# Shaping a minibinder against an enterococcal cellobiose transporter subunit

The surface covered by the binder was a patch of loops and short stretches of helix on subunit IIB of the PTS cellobiose transporter from an unclassified Enterococcus. A loop near the target's N terminus ran into a helix, and beside it lay a proline-leucine pair and a segment bearing tyrosine, serine and methionine. The 79-residue minibinder laid two helices across this patch.

Target sequence: MEKVVFIDRSTLAGSLIKIFARNIQMLSEDQISVTVLTPERLASYRFSQEKIVLVDPLLSLTDPMIHQTIPPRIKRLSFPAKHYSGMNTEGILELIQQA

Starting binder sequence: GMVKLKITFADGRSVEREFDADSEEEVERAKLFLIKKARNAPPFKLEFTGDLSDEQARELHREAQDIAAIIEMANRERQ

Predicted complex (target, then binder):
Amino acid sequence: MEKVVFIDRSTLAGSLIKIFARNIQMLSEDQISVTVLTPERLASYRFSQEKIVLVDPLLSLTDPMIHQTIPPRIKRLSFPAKHYSGMNTEGILELIQQA
Amino acid sequence: GMVKLKITFADGRSVEREFDADSEEEVERAKLFLIKKARNAPPFKLEFTGDLSDEQARELHREAQDIAAIIEMANRERQ
Repeated sequence: MEKVVFIDRSTLAGSLIKIFARNIQMLSEDQISVTVLTPERLASYRFSQEKIVLVDPLLSLTDPMIHQTIPPRIKRLSFPAKHYSGMNTEGILELIQQA
Repeated sequence: GMVKLKITFADGRSVEREFDADSEEEVERAKLFLIKKARNAPPFKLEFTGDLSDEQARELHREAQDIAAIIEMANRERQ
């Protein structure tokens, strides 16, 4: 089982990032575990074996909240806006698998 | 409560969808409706009306504006 983190700018229960997370877990038949964090929750999160962090398209990878809190050993990418707007779960899954 | 999302495009066209703002599933579907109607579309404005508190209205509008901004980013990336 691979562990992945999504950083979600939304604090609402019905976020699209959370929908992607749910769909990735379903599409991977639970072989990928996705944890969704806000930037505030990221500050207290302890990374271990996570493969990659995908960051909300509206947040910058150079934002101090993001840059300073993710260990350098953990890969990070921006959640692609085109996959987000296209609701392209398969594209996100491919991105995770190729990481 | 029951809420109406109205999307008005710069070309004058508009579309609407009603949803229960207290239902997570209906809020998710309203967001998917926004993406479907607004991707690859002219600039647009969003309006929420109906049975919602001022706090709910601010939260919905903020979330919808975030989605709109991401759609714009995606459109620019295709350039």

All structures and effects on binding described here were predicted by computer, and none was measured. Each design was made from the best one so far, called the reference, and compared with it. The starting binder was the first reference.

## The target surface around Y84 and S85

The first design combined R62N and I70M in the binder's second helix, and it ranked far worse. Binder R62 had made no steady contact with the target, whereas I70 had nestled against target P57, L58, A81 and Y84, a largely nonpolar patch suited to isoleucine. The new design could not be placed reliably on the target. Disturbing that patch was a plausible cause, but the two substitutions could not be judged separately.

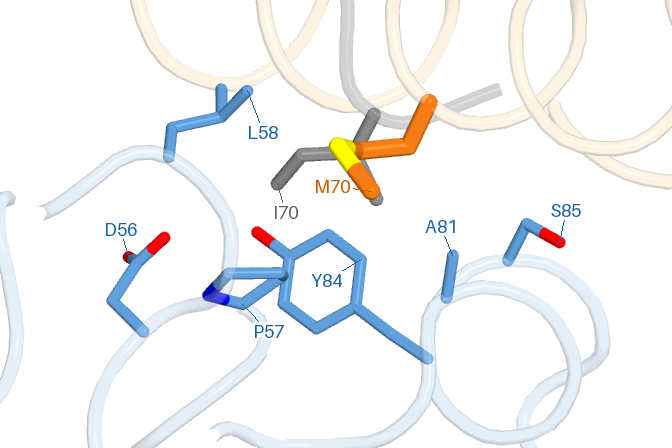
I70M beside target P57, L58, A81 and Y84, with the old side chain in gray, the new one in orange and target residues in blue. Throughout, dashed lines are the polar contacts of just the one model drawn; the text counts only contacts that most of the models share.

With R39W in the first helix, predicted binding was much weaker. Binder R39 had donated a hydrogen bond to the backbone of target S85. Tryptophan is rigid and bulky and probably could not reproduce the reach of arginine, although the modelled complex was too uncertain to show what it did instead.

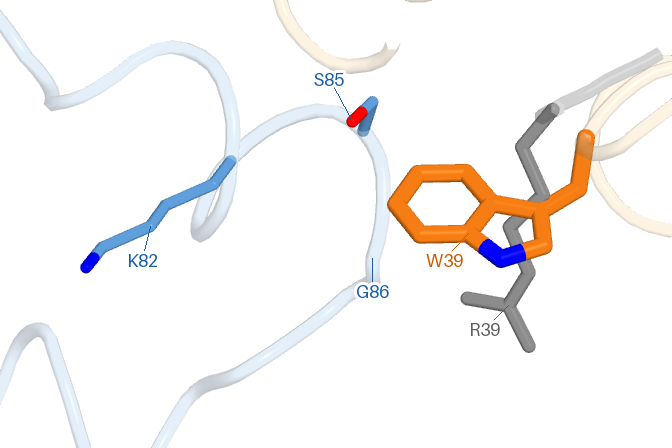
R39W near target K82, S85 and G86.

## The target loop around L12 and G14

K31F, also in the first helix, came out far ahead in the prediction. The lysine had formed a hydrogen bond with the backbone of target G14, while the phenylalanine lay against target L12. Elsewhere, binder E63 gained a salt bridge to target R9, and binder A74 lost contact with target K82. Covering a leucine with an aromatic ring probably offered more than a hydrogen bond for which water could compete. This design became the reference.

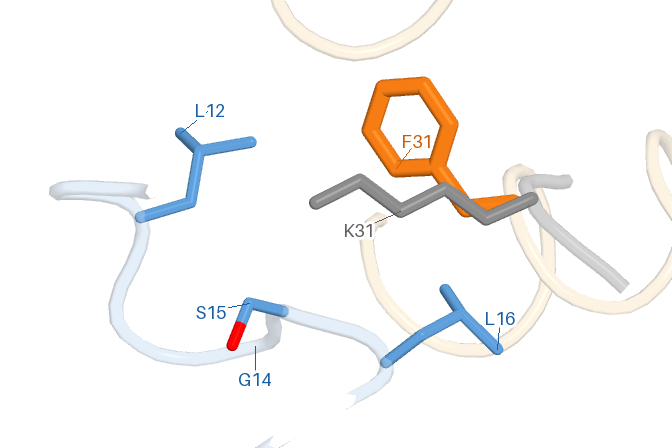
K31F with target L12, G14, S15 and L16.

## The P57 and L58 patch and the binder's strand

The pair I70V and I71Q, in the second helix, ranked far worse than the new reference. Valine touched the same target residues as isoleucine, and glutamine rested against target S85, which I71 had only grazed. Binder E63 gained contacts with target S15 and L16, but binder R62 came close to the like charge of target R9. In the first helix, E24, E28 and L32 lost their contacts with target A13, G14 and I19, respectively. These scattered changes suggested a shift in how the binder sat, which could not be assigned to either substitution.

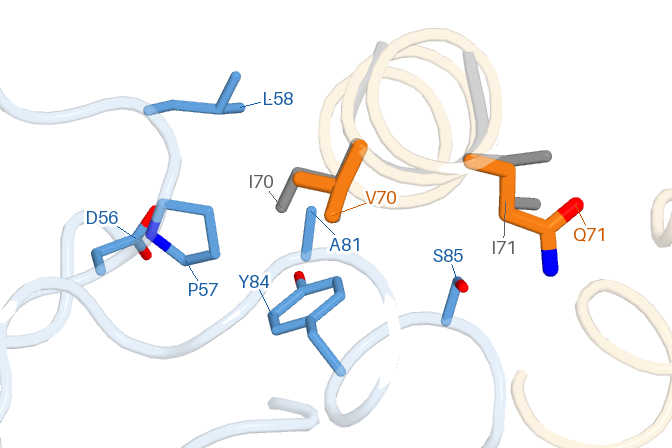
I70V and I71Q beside target P57, L58, A81, Y84 and S85.

I7V, in the binder's first strand, left predicted binding essentially unchanged. Neither side chain made lasting contact with the target, and the fold apparently tolerated the slightly smaller one. The substitution was not carried forward.

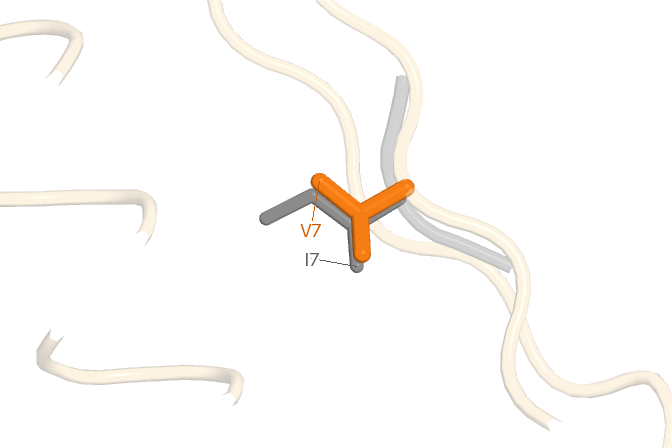
I7V, with no target residue near enough to be drawn.

## The target stretch from R9 to L16

E63H, in the second helix, was predicted to bind more tightly. The glutamate had formed a salt bridge with target R9 and a hydrogen bond with S10, and had touched L12. Histidine gave up those polar links, fitted against target S10, L12 and S15, and formed a hydrogen bond with the backbone of L16.

Its neighbours adjusted too. Binder E59 gained a hydrogen bond to target T11, binder L60 met target L12, and binder R62 bonded to the backbone of target R9. Binder R39 lost a hydrogen bond to the backbone of target G86, and binder D66 lost some packing against target R9. A ring able both to pack and to form hydrogen bonds seemed to suit this loop better than a negative charge. E63H joined K31F in the reference.

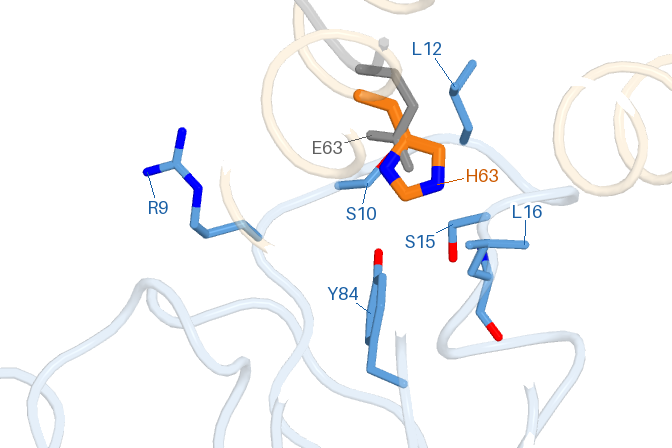
E63H among target R9, S10, L12, S15 and L16.

I67L, a helical turn further along, fell far behind in the prediction. Binder I67 had rested on target L16, and with leucine no dependable arrangement of the complex emerged. The two side chains share their size and nonpolar character but branch at different carbons, so shape probably mattered here.

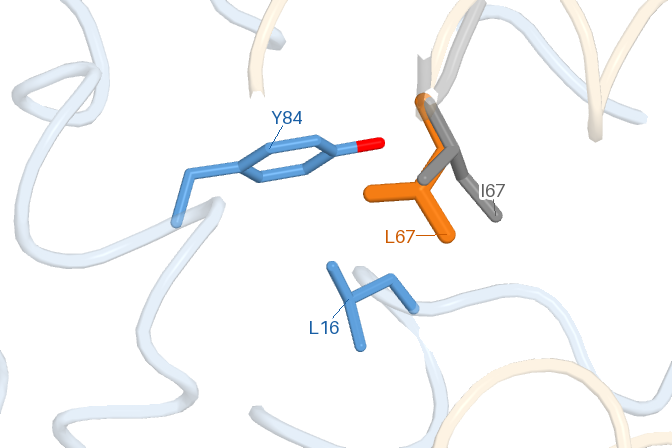
I67L next to target L16 and Y84.

## The flanks around target A81 and I19

Combining I67L with A74Y, near the end of the second helix, also ranked far worse. Binder I67 had touched target L16 and binder A74 had touched target A81, but the new design's position was too uncertain for contacts to be read. Because I67L alone had caused a large setback, this showed only that the tyrosine did not rescue it.

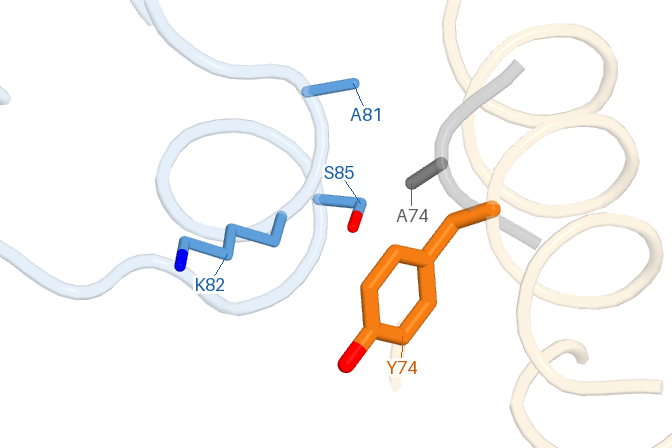
A74Y near target A81, K82 and S85.

E24F, early in the first helix, was expected to reduce affinity sharply. The glutamate had touched target A13, whereas the phenylalanine reached target G14, I19 and R22. Binder D66 regained its packing against target R9, but binder E28, L32 and I35 lost contact with target G14, I19 and Y84, respectively. The ring appeared to win its contacts at the expense of the rest of its helix.

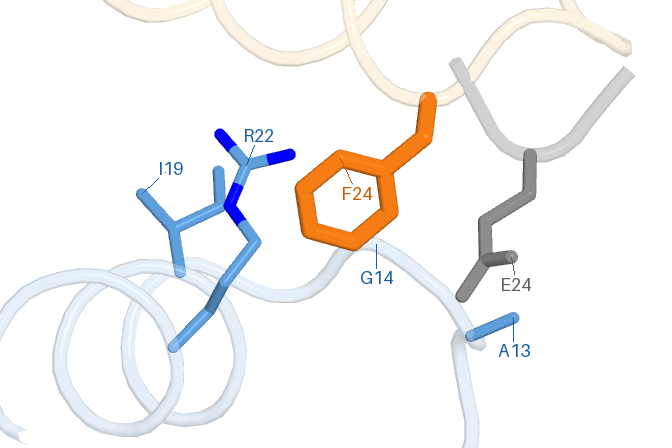
E24F with target A13, G14, I19 and R22.

With I70N in the second helix, predicted binding was far weaker. The isoleucine had covered target P57, L58, A81 and Y84, and the asparagine design found no trustworthy placement. This substitution isolated position 70, and it suggested that a small polar amide, which is costly to remove from water, was a poor match for the nonpolar patch.

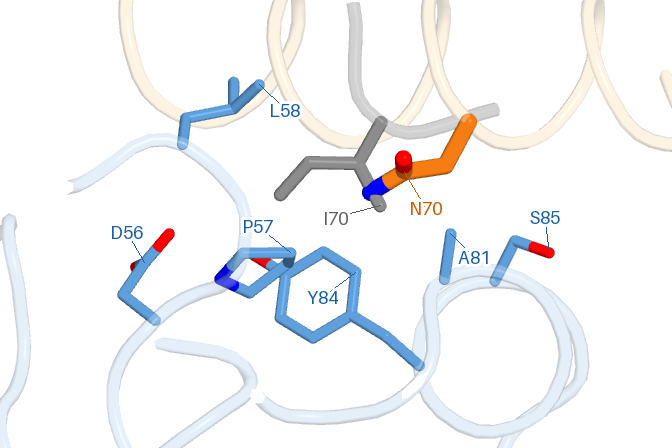
I70N beside target P57, L58, A81 and Y84.

## The target loop and helix from S10 to R22

H63M, in the second helix, came out far behind in the prediction. Methionine lay against target L12, S15 and L16, but it lacked the histidine's contact with S10 and its hydrogen bond to the L16 backbone. Binder L60 also lost touch with target L12. Since both glutamate and methionine ranked below histidine, the site seemed to favor a compact polar ring over either charge or flexible nonpolar bulk.

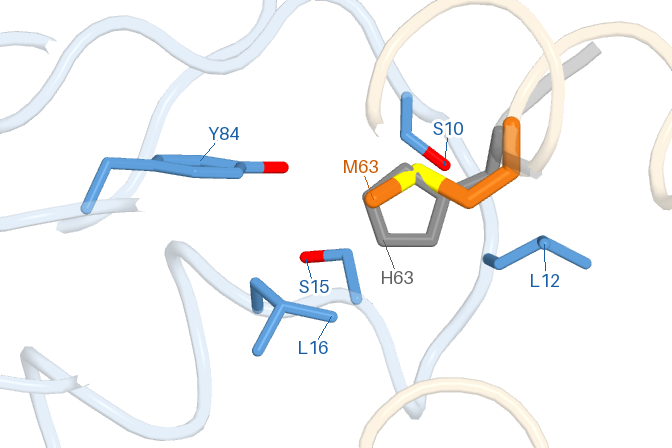
H63M among target S10, L12, S15 and L16.

The design carrying E28L in the first helix ranked worse. The glutamate had touched target G14 and I19 and formed a salt bridge with R22, while leucine kept only the I19 contact. Binder E59 and L60 also lost their links to target T11 and L12. An acidic side chain was probably useful here because it answered the target's nearby positive charge.

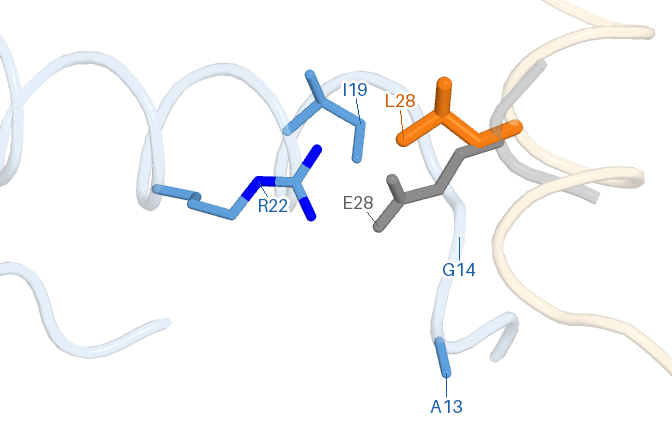
E28L near target G14, I19 and R22.

## Both binder helices, between target R9 and M87

I35V in the first helix, together with I70Y in the second, was predicted to bind more weakly. The shorter valine still touched target L16 and S85 but no longer reached Y84 or M87. The tyrosine kept contact with target P57, L58 and Y84, lost A81, and reached D56 with both packing and a hydrogen bond. The new bond evidently did not offset the other changes, though either substitution could have caused the decline.

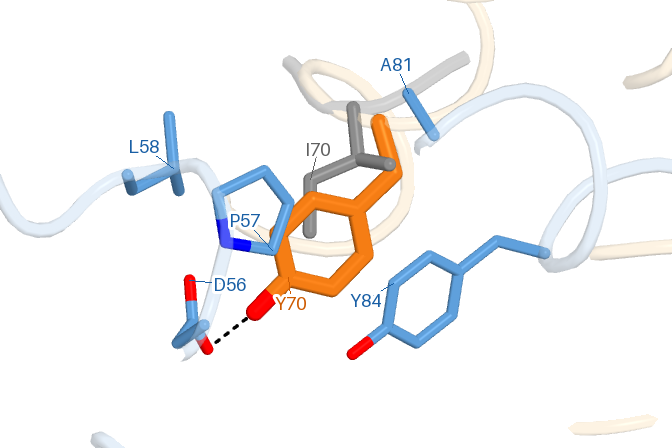
I70Y with target D56, P57, L58, A81 and Y84.

R62K, in the second helix, ranked about level with the reference and was not kept. Like arginine, lysine formed a hydrogen bond with the backbone of target R9 while holding a positive charge close to that residue's own. The exchange seemed to preserve both the benefit and the cost.

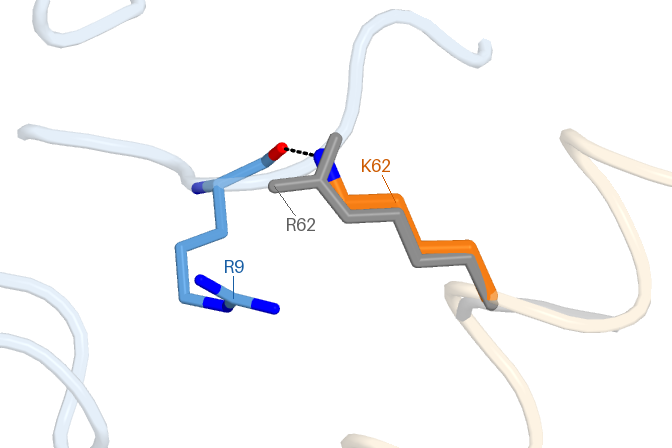
R62K next to target R9.

I35H and N40R, both in the first helix, together came out ahead in the prediction. Histidine kept the isoleucine's contacts with target L16, S85 and M87 and added hydrogen bonds to the backbone of Y84 and S85. Binder R39 gained a hydrogen bond to the backbone of target S85, and binder I71 settled against the same serine. Position 40 had no steady contact before or after, which made histidine the likelier contributor, but no design tested it alone. Both substitutions entered the reference, alongside K31F and E63H.

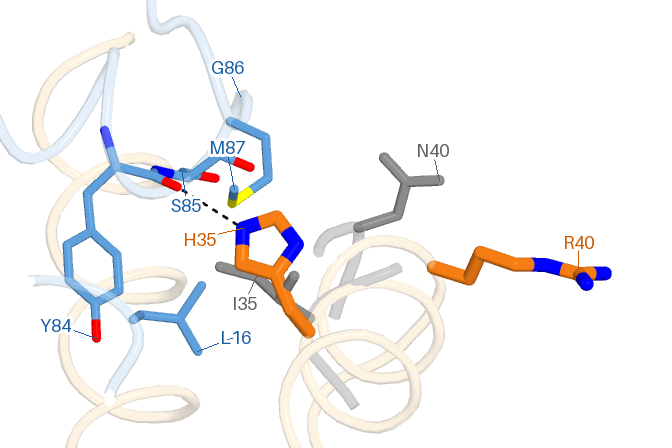
I35H and N40R with target L16, Y84, S85, G86 and M87.

Another pair in the first helix, F31L and R39H, was expected to reduce affinity. Leucine touched target S15 in place of L12, and histidine formed a hydrogen bond with target S85, whose backbone the arginine had engaged. Binder V27 and L32 gained contacts with target G14 and L16, respectively. Losing the ring against L12 would fit the earlier result for K31F, but the change at position 39 may also have mattered.

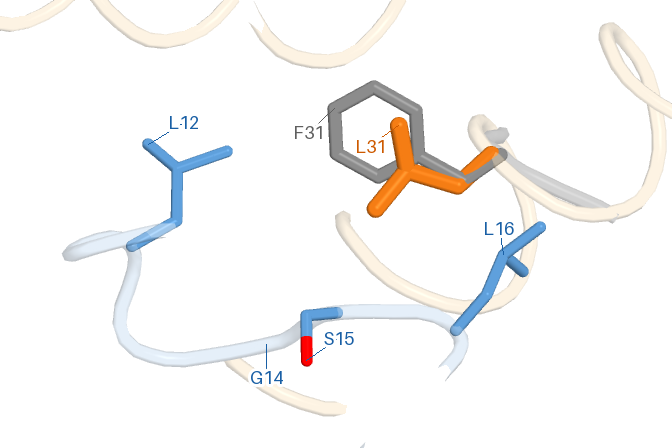
F31L with target L12, G14, S15 and L16.

D66F, in the second helix, ranked far worse. The aspartate had formed a salt bridge with target R9 and touched L58, while phenylalanine spread over target P57, L58 and Y84. Binder E59 took up a salt bridge with target R9 and lost its bond to T11, and binder V27 and F31 gained contacts with target G14 and S15. Binder H35 and R39, however, lost their hydrogen bonds to the backbone of target Y84 and S85, respectively. The added nonpolar contact apparently could not repay the disruption of these polar links.

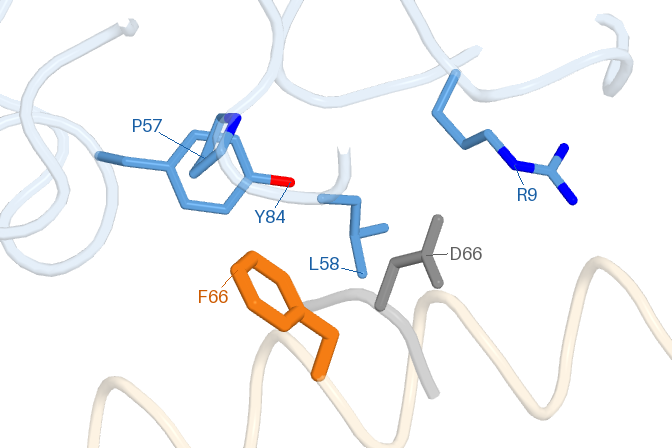
D66F among target R9, P57, L58 and Y84.

## What the target surface favored

The best design overall carried K31F, I35H, N40R and E63H. It ranked far better than the starting binder, and its interface was predicted with confidence.

Final binder sequence: GMVKLKITFADGRSVEREFDADSEEEVERAFLFLHKKARRAPPFKLEFTGDLSDEQARELHRHAQDIAAIIEMANRERQ

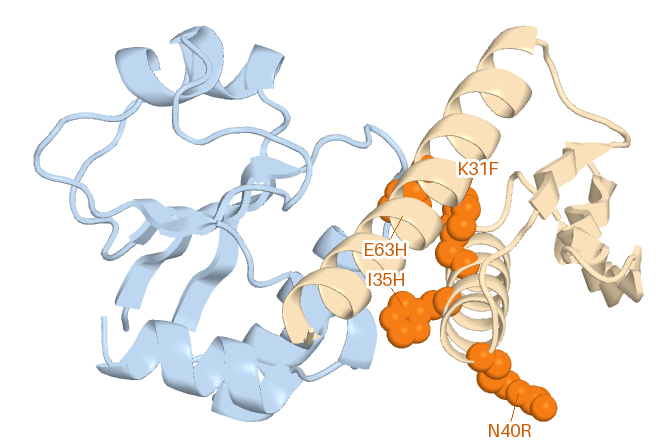
The whole final complex, with the target in pale blue, the binder in pale orange and the side chains that differ from the start as orange spheres.

On the binder's first helix, the predictions favored an acidic residue at position 28 opposite target R22 and an aromatic ring at 31 against target L12. They also favored arginine at 39 and histidine at 35, the latter tested only with N40R, both forming hydrogen bonds to the target backbone around S85.

On the second helix, they favored histidine at 63 against the target stretch from S10 to L16, and aspartate at 66 opposite target R9. Isoleucine was preferred at 67, over target L16, and at 70, on the patch formed by target P57, L58, A81 and Y84.

The predictions argued against large aromatic residues at binder positions 24, 39 and 66, leucine at 28 or 67, methionine at 63 and a small polar residue at 70. Added nonpolar bulk helped where it covered target L12, but elsewhere the better designs kept their closely fitting isoleucines, their salt bridges at 28 and 66, and side chains able to form hydrogen bonds with the target's backbone.